# Reshaping a nanobody against a CDI immunity protein

We began with a nanobody that lay across the helices of its target, a CDI immunity protein domain-containing protein from Gammaproteobacteria. Every structure and binding effect here was computed, not measured.

Target: MKIEDLAFIASKSNNMERDITEYCEQYLCTPPECLNQLTLHVAENYHTGKYSYEFSDEVVNLVFGHMTDDFILDHTVGNTLPEPAFSIYLAFDSGEYQRRSDADTVCPIKKYTDPEIALILEEYKGT

Starting nanobody: QVQLVESGGGLVQPGGSLRLSCAASGFTLDDSNVNWYRQVPGQGLEWVTSIRITGKVRYADSVKGRFTVSRDNPKSTVSLQMNSLKPEDTGVYYCMAWDRSPHYSNHWGQGTQVTVSS

The two are predicted to dock like this:
Amino acid sequence: MKIEDLAFIASKSNNMERDITEYCEQYLCTPPECLNQLTLHVAENYHTGKYSYEFSDEVVNLVFGHMTDDFILDHTVGNTLPEPAFSIYLAFDSGEYQRRSDADTVCPIKKYTDPEIALILEEYKGT
Amino acid sequence: QVQLVESGGGLVQPGGSLRLSCAASGFTLDDSNVNWYRQVPGQGLEWVTSIRITGKVRYADSVKGRFTVSRDNPKSTVSLQMNSLKPEDTGVYYCMAWDRSPHYSNHWGQGTQVTVSS
């Protein structure tokens, strides 16, 4: 199972715990590390134009739903959610709605999601 | 109209208590996991606690033993009881409902300010 297979599963599924567990067994990584790899993969392919905003947002939204599950939190240190997975989720979430403080012609994706994804990818230096 | 609204914030002295409420209108919390986050000035969002649709709860280490989250599905509310408050608990508290429904937009309210200061 490859990371892109997980992305497509996430876009179609309501629960990917089993798929994350299988991926982790195959690659000898923890579930939080899997979420980090998956969201970085999505962010990179979104940034280059391979993935649409809609597809990327669907994937990271399911990932976010799992971040507080036992099988994820049991592998984190202290009270921290997985990073950069959480920050990548917040970047896509910020594009989901129009702000009252912005003109109606402002695209929230271009103003909020795109700059933040670029900053996160710069910090983590692509693959 | 669909709303998720926090209330119950305020100014309290160290060691005091507050009870926050998170109320849904226009939808139900029956199929939602509900999370609490806080925004500390100059920092990103910090996860505080979660309560799942099953009633199972988890807490950040920084609040374990002091905070208690509960849900009341008939009233479409989640409550956060905050005891033994410390200055580091100061921030804007947001609740958020997550599900995979066709309208799973991330419902963030405007937040409620909690200030712990003498």

We numbered each chain sequentially, without an antibody scheme. The nanobody's framework supplied hydrophobic packing: Tyr37 against target Phe64 and Phe86, Leu45 against target Leu90, and Trp47 against target Leu73 and Leu81. In CDR2, Arg52, Lys56 and Arg58 formed salt bridges with an acidic patch, target Asp69, Asp70 and Asp74. CDR3 reached from target Asn14 across to Tyr89.

Each design made substitutions in the best nanobody so far, which we'll call the parent sequence.

## Pro102 to Asn and Tyr104 to Arg

This CDR3 pair ranked better and became the parent sequence. Tyr104 had rested against target Asn61. The long, positive arginine formed a salt bridge with target Glu58 and hydrogen bonds to the backbone of Ala10, Ser13 and Glu58. Asn102 met target Asn14, where proline had made no lasting contact. The pose also shifted, and nanobody Asn35 gained a hydrogen bond to target Thr68. Either substitution may have contributed.

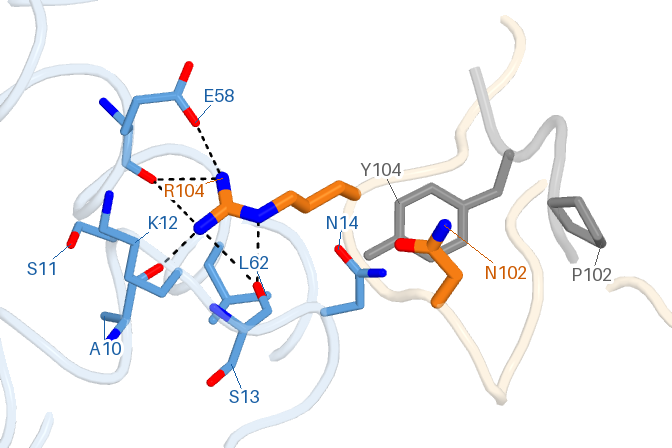
Tyr104 to Arg and Pro102 to Asn near target Asn14 and Glu58, with old side chains gray, new ones orange and target residues blue. The close-ups each come from a single predicted structure, whose polar contacts are dashed; the text goes by what most predictions agree on, which may be fewer bonds.

## Lys56 to Gly, Trp98 to Phe and Arg104 to Thr

The ranking hardly moved, so we kept the parent sequence. Gly56 gave up the salt bridge to target Asp70, and Thr104 lost the arginine's contacts. However, Phe98 settled against target Phe64 and Gly65, where tryptophan now sat loosely, and nanobody Arg100 paired with target Asp69. Gains may have offset losses.

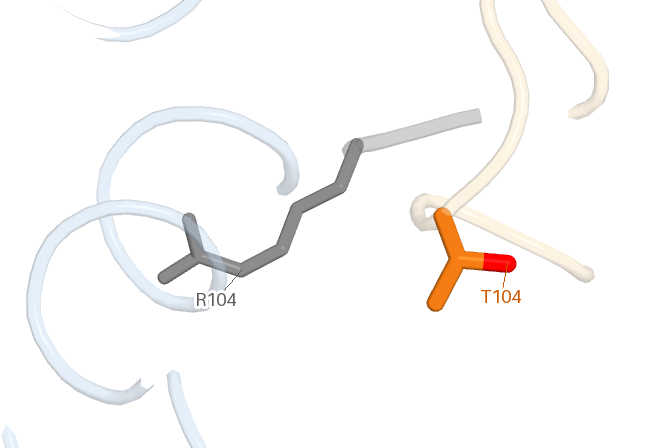
Arg104 to Thr, with no target residue near enough to draw.

## Arg52 to His, Arg58 to Met, His103 to Asn and Arg104 to Glu

This design was a far poorer predicted binder and was dropped. It could not be placed reliably, so we can only infer why. It removed positive charges facing target Asp70 and Asp74, and put a negative one where arginine had paired with target Glu58.

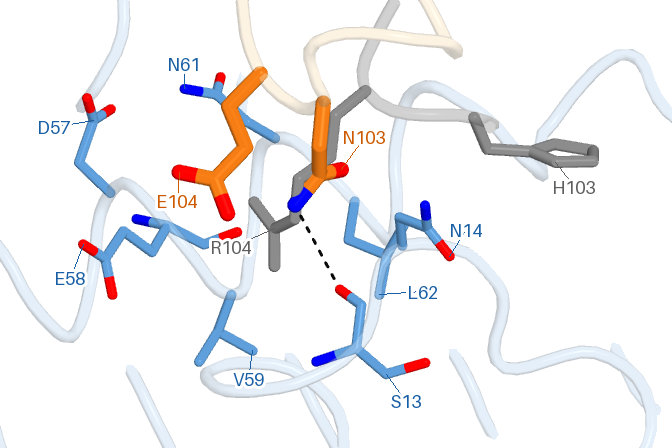
Arg104 to Glu and His103 to Asn near target Asn14 and Glu58.

## Arg58 to Asn and Tyr59 to Glu

These CDR2 substitutions were predicted to diminish binding sharply and were discarded. No dependable pose emerged. Arg58 had bridged target Asp70 and Asp74 while lying against Leu73, whereas Tyr59 only grazed target Asn79. Removing a positive charge and adding a negative one probably suited this acidic surface poorly.

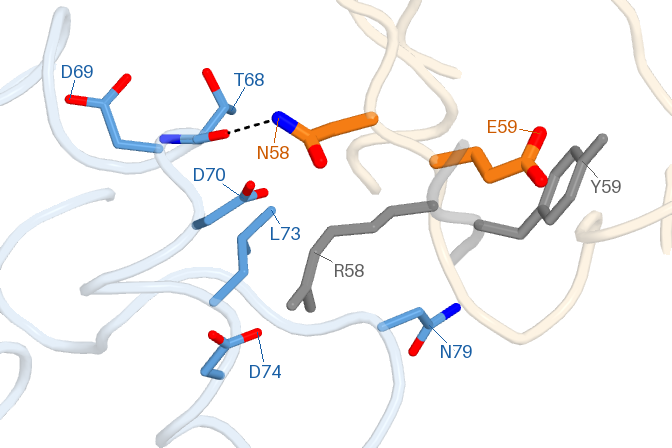
Arg58 to Asn and Tyr59 to Glu near target Asp70, Asp74 and Asn79.

## Asn35 to His, Arg52 to Lys, Lys56 to Trp and Arg58 to Phe

Together these ranked far worse, and the parent sequence stayed. The placement was uncertain, but aromatic rings at nanobody positions 56 and 58 could not reproduce the salt bridges to the acidic patch. In CDR1, His35 may also have disturbed the hydrogen bond to target Thr68.

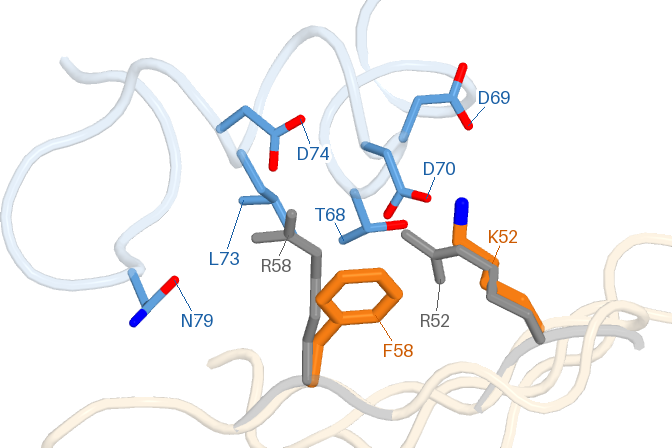
Arg52 to Lys and Arg58 to Phe, overlaid on the earlier pose near target Asp70 and Asp74.

## Arg52 to Phe, Arg58 to Asn and Tyr59 to Asp

The result was a much poorer predicted binder, set aside without a trustworthy pose. The arginines that had paired with target Asp70 were gone, and the added aspartate may have been repelled by the same patch.

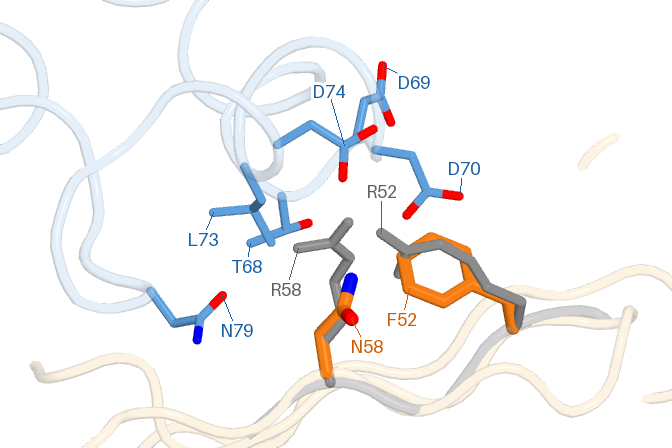
Arg52 to Phe and Arg58 to Asn, overlaid on the earlier pose near target Asp70 and Asp74.

## Ile53 to Thr, His103 to Tyr and Asn106 to His

This combination was predicted to boost binding, and we carried it forward. In CDR3, Asn106 had lost its steady contacts in the shifted pose. The larger histidine ring lay against target Asn61, Phe64 and Tyr89, hydrogen-bonding to the last. Tyr103 kept the backbone hydrogen bond with target Asn14 and the packing against Gly65 and His66, but lost the bond to Asp69. CDR2 position 53 made no stable contact either way. His106 offered a plausible explanation, though it was not tested alone.

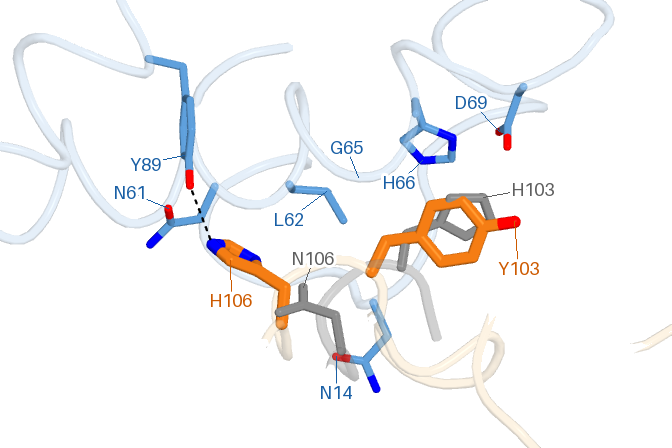
His103 to Tyr and Asn106 to His near target Asn14, Asn61, His66 and Tyr89.

## Lys56 to Thr and Val57 to Thr

With these CDR2 threonines the design ranked about the same and was not kept. Position 57 stayed off the target, and position 56 lost its salt bridge to target Asp70, suggesting that this bridge was dispensable.

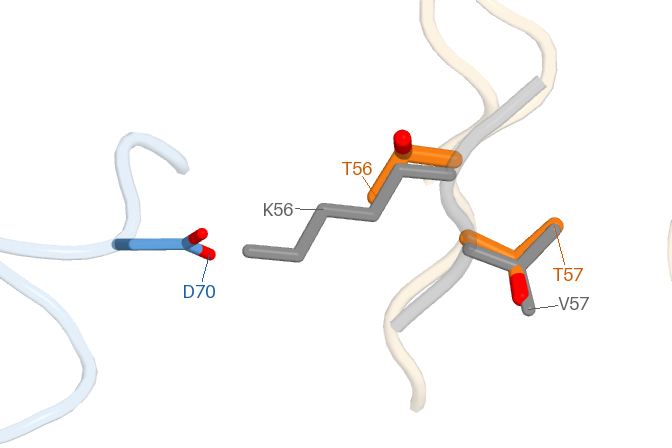
Lys56 to Thr and Val57 to Thr beside target Asp70.

## Ser50 to Ala and Tyr103 to His

Predicted binding was essentially unchanged, and the parent sequence stood. Ser50 in CDR2 had only brushed target Thr68, so alanine sacrificed little. His103 recovered its hydrogen bond to target Asp69 and packed as tyrosine had, so either ring seemed acceptable.

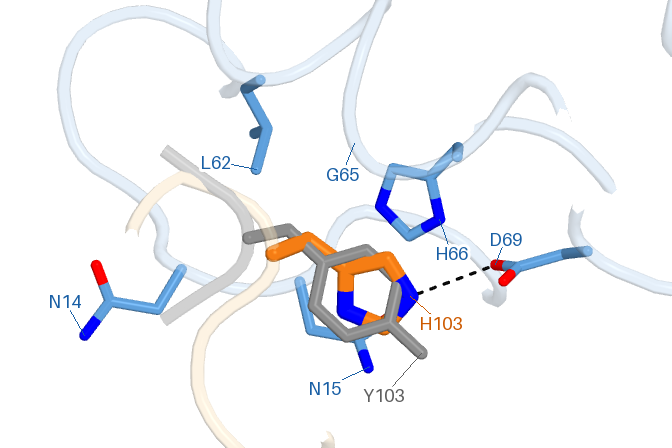
Tyr103 to His near target Asn14, Gly65, His66 and Asp69.

## Asn35 to Thr, Ser101 to Ile and Asn102 to Phe

This design ranked far worse and went no further. The shorter Thr35 lost the hydrogen bond to target Thr68, and the framework rearranged, with Tyr37 leaving target Phe86 and Leu45 leaving target Leu90. In CDR3, Ile101 and Phe102 met target Asn14 much as their predecessors had. The lost bond and hydrophobic packing may explain the fall, but we could not blame any one substitution.

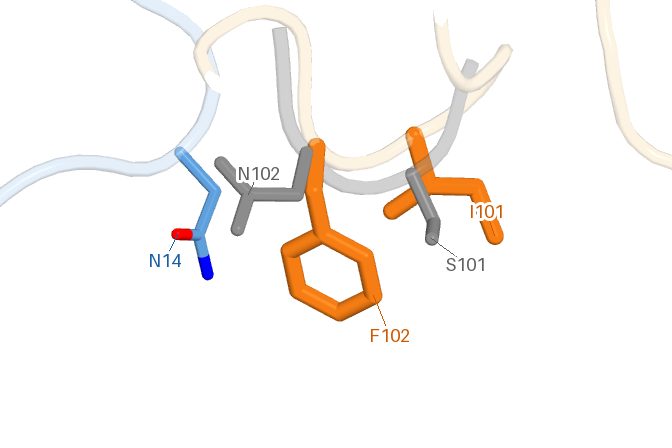
Asn102 to Phe and Ser101 to Ile beside target Asn14.

## Tyr59 to Phe, Asn102 to Val and Tyr103 to Leu

Here we got a comparable predicted binder and retained the parent sequence. Positions 102 and 103 let go of target Asn14, but Leu103 still covered target Gly65 and His66 and added Asn15 and Leu62, perhaps in compensation. Phe59, like tyrosine, merely skimmed target Asn79.

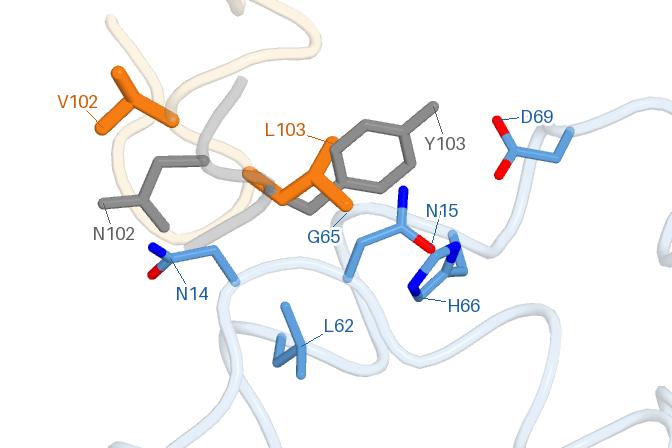
Tyr103 to Leu and Asn102 to Val near target Asn14, Leu62 and His66.

## Asn33 to Tyr, Thr54 to Asp, Val57 to Thr and Trp98 to Lys

These substitutions made a better predicted binder, our new parent sequence. In CDR3, Trp98 had simply leaned on target Gly65. The flexible, positive lysine kept that contact, hydrogen-bonded to the same residue's backbone and formed a salt bridge with target Asp69. Nanobody positions 33, 54 and 57 had no lasting contacts before or after. Charge pairing was thus a reasonable explanation, although the lysine's effect was not isolated.

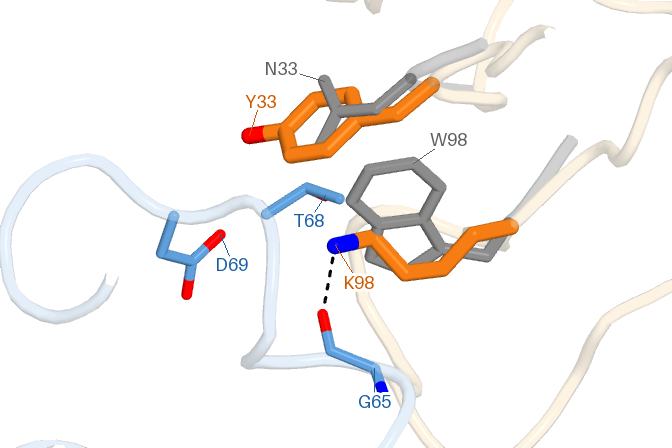
Trp98 to Lys and Asn33 to Tyr, with target Gly65, Thr68 and Asp69.

## Asp30 to Ser and Arg52 to Lys

This pair ranked level with the parent sequence and was not adopted. Arg52 by now had no steady partner, and lysine made a salt bridge to target Asp70 without evident benefit. CDR1 position 30 remained out of contact.

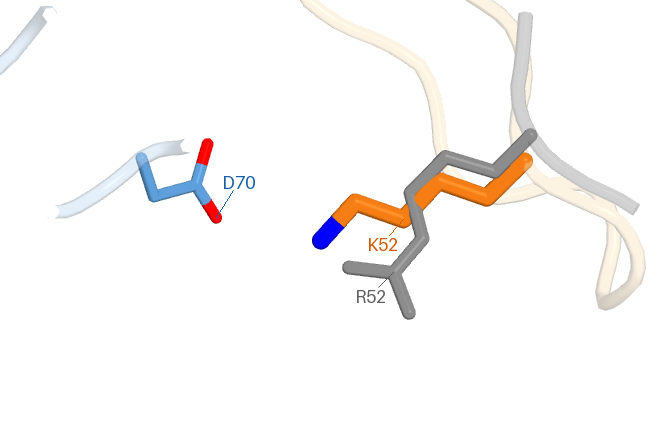
Arg52 to Lys beside target Asp70.

## Arg58 to Met, Ser101 to Thr and Arg104 to His

The changes were predicted to diminish binding greatly, and we left them behind. There was no reliable pose to inspect. Neutral methionine could not replace the salt bridges to target Asp70 and Asp74, and the shorter, mostly uncharged histidine was probably a weak partner for target Glu58.

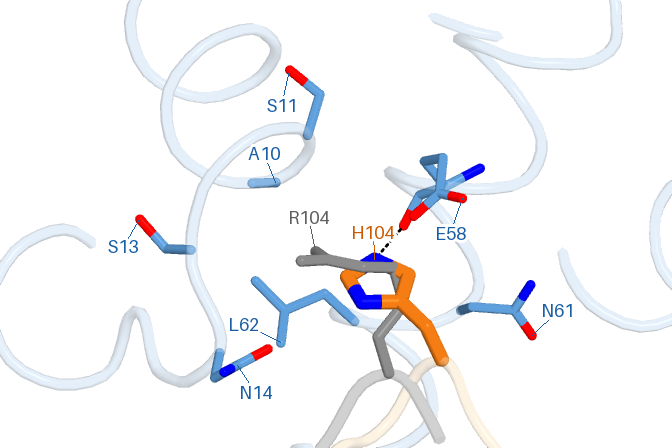
Arg104 to His near target Ala10, Ser13 and Glu58.

## Arg52 to Lys and Arg100 to Ala

Predicted binding held steady, so the parent sequence remained. Lys52 again paired with target Asp70. Arg100 in CDR3 had no persistent contact, which may be why trimming it was tolerated.

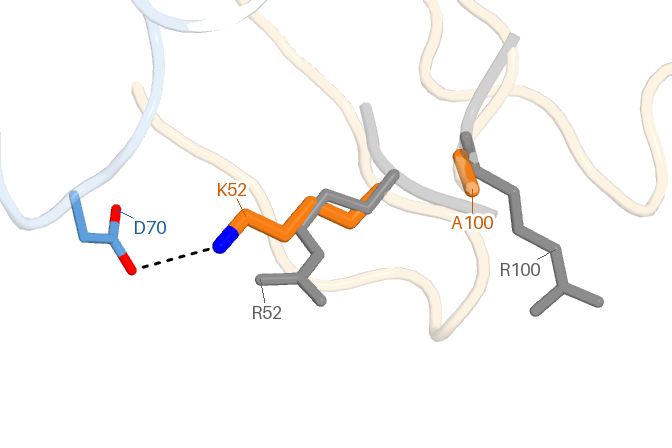
Arg52 to Lys and Arg100 to Ala, with target Asp70.

## Arg58 to Thr and His106 to Thr

With threonine at both sites, the design ranked much worse and was rejected. Its position on the target was unresolved. Threonine presumably lacked both the arginine's charge and reach toward target Asp70 and Asp74 and the histidine's flat surface against target Phe64 and Tyr89.

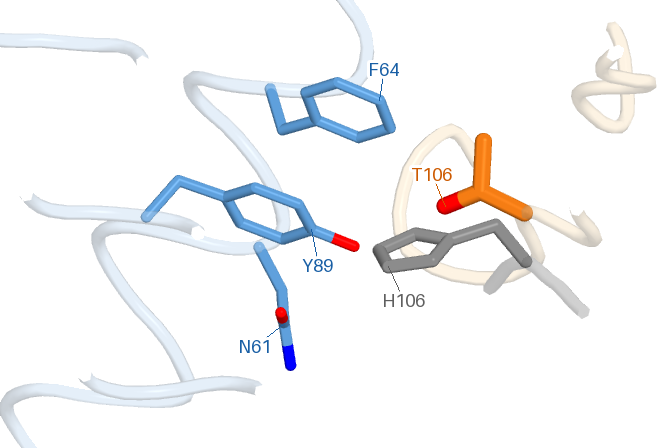
His106 to Thr near target Asn61, Phe64 and Tyr89.

## Asp30 to Ser, Ser32 to Tyr and Arg52 to Lys

This was neither a better nor a poorer predicted binder, and we kept the parent sequence. Neither CDR1 substitution engaged the target. Lys52 bridged to target Asp70, while nanobody Asn35 lost its hydrogen bond to target Thr68, suggesting that bond was not essential.

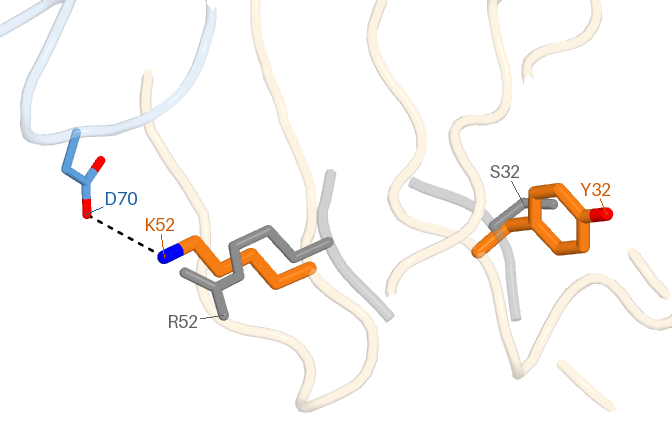
Arg52 to Lys and Ser32 to Tyr, with target Asp70.

## Ser50 to Thr, Arg58 to Trp, Met96 to Ile and His106 to Ser

This set ranked far worse and was not retained. Thr50 gained packing against target Leu73. Trp58 lay against target Asp70 and Leu73 and hydrogen-bonded to Asp74, but offered no salt bridges. In CDR3, Ile96 scarcely reached target Phe64, where methionine had packed, and Ser106 lost the histidine's contacts. The new packing apparently could not make up for these losses.

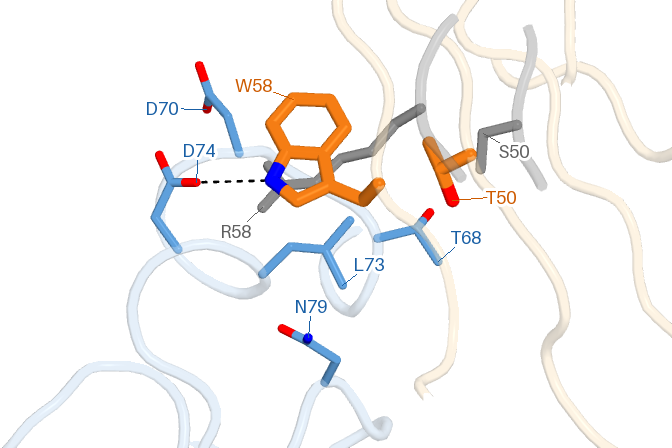
Arg58 to Trp and Ser50 to Thr near target Asp70, Leu73 and Asp74.

## The final design

The best design was the one that introduced Asn33 to Tyr, Thr54 to Asp, Val57 to Thr and Trp98 to Lys. It inherited Ile53 to Thr, Pro102 to Asn, His103 to Tyr, Tyr104 to Arg and Asn106 to His. It ranked far better than the start, with a confidently predicted interface.

Final nanobody: QVQLVESGGGLVQPGGSLRLSCAASGFTLDDSYVNWYRQVPGQGLEWVTSIRTDGKTRYADSVKGRFTVSRDNPKSTVSLQMNSLKPEDTGVYYCMAKDRSNYRSHHWGQGTQVTVSS

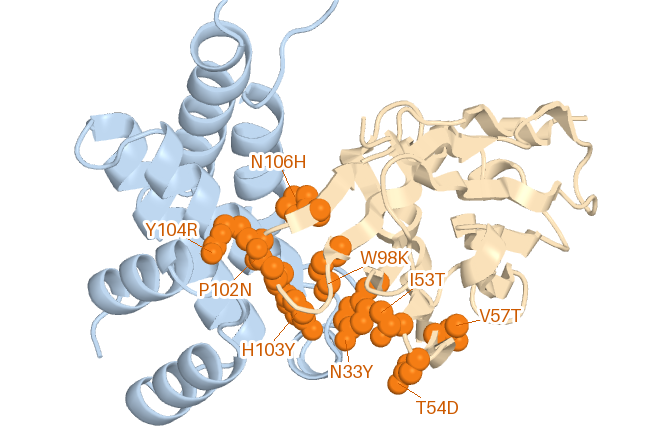
The final complex, with the target pale blue, the nanobody pale orange and side chains that differ from the start as orange spheres.

## What this target wants from a binder

So what should we take away? The predictions favored a hydrophobic center, with nanobody Tyr37, Leu45, Trp47, Met96 and Trp108 covering target Phe64, Leu73, Leu81, Phe86 and Leu90. Around it they favored long, positive side chains: Arg58 at target Asp70 and Asp74, Lys98 at target Asp69, and Arg104 at target Glu58. Every design that replaced Arg58 ranked far worse, though always with other substitutions present, whereas one design lost Arg104 without a net cost.

The predictions also favored histidine at nanobody position 106, against target Tyr89, and asparagine at position 35, beside target Thr68. Position 103 accepted histidine, tyrosine or leucine over target Gly65 and His66. Not every salt bridge helped, since those from nanobody Lys52 and Lys56 seemed to add little.

The changes to avoid, on these predictions, were removing the charge at position 58, adding acidic side chains at 59 or 104, and loosening the packing over the target's hydrophobic center.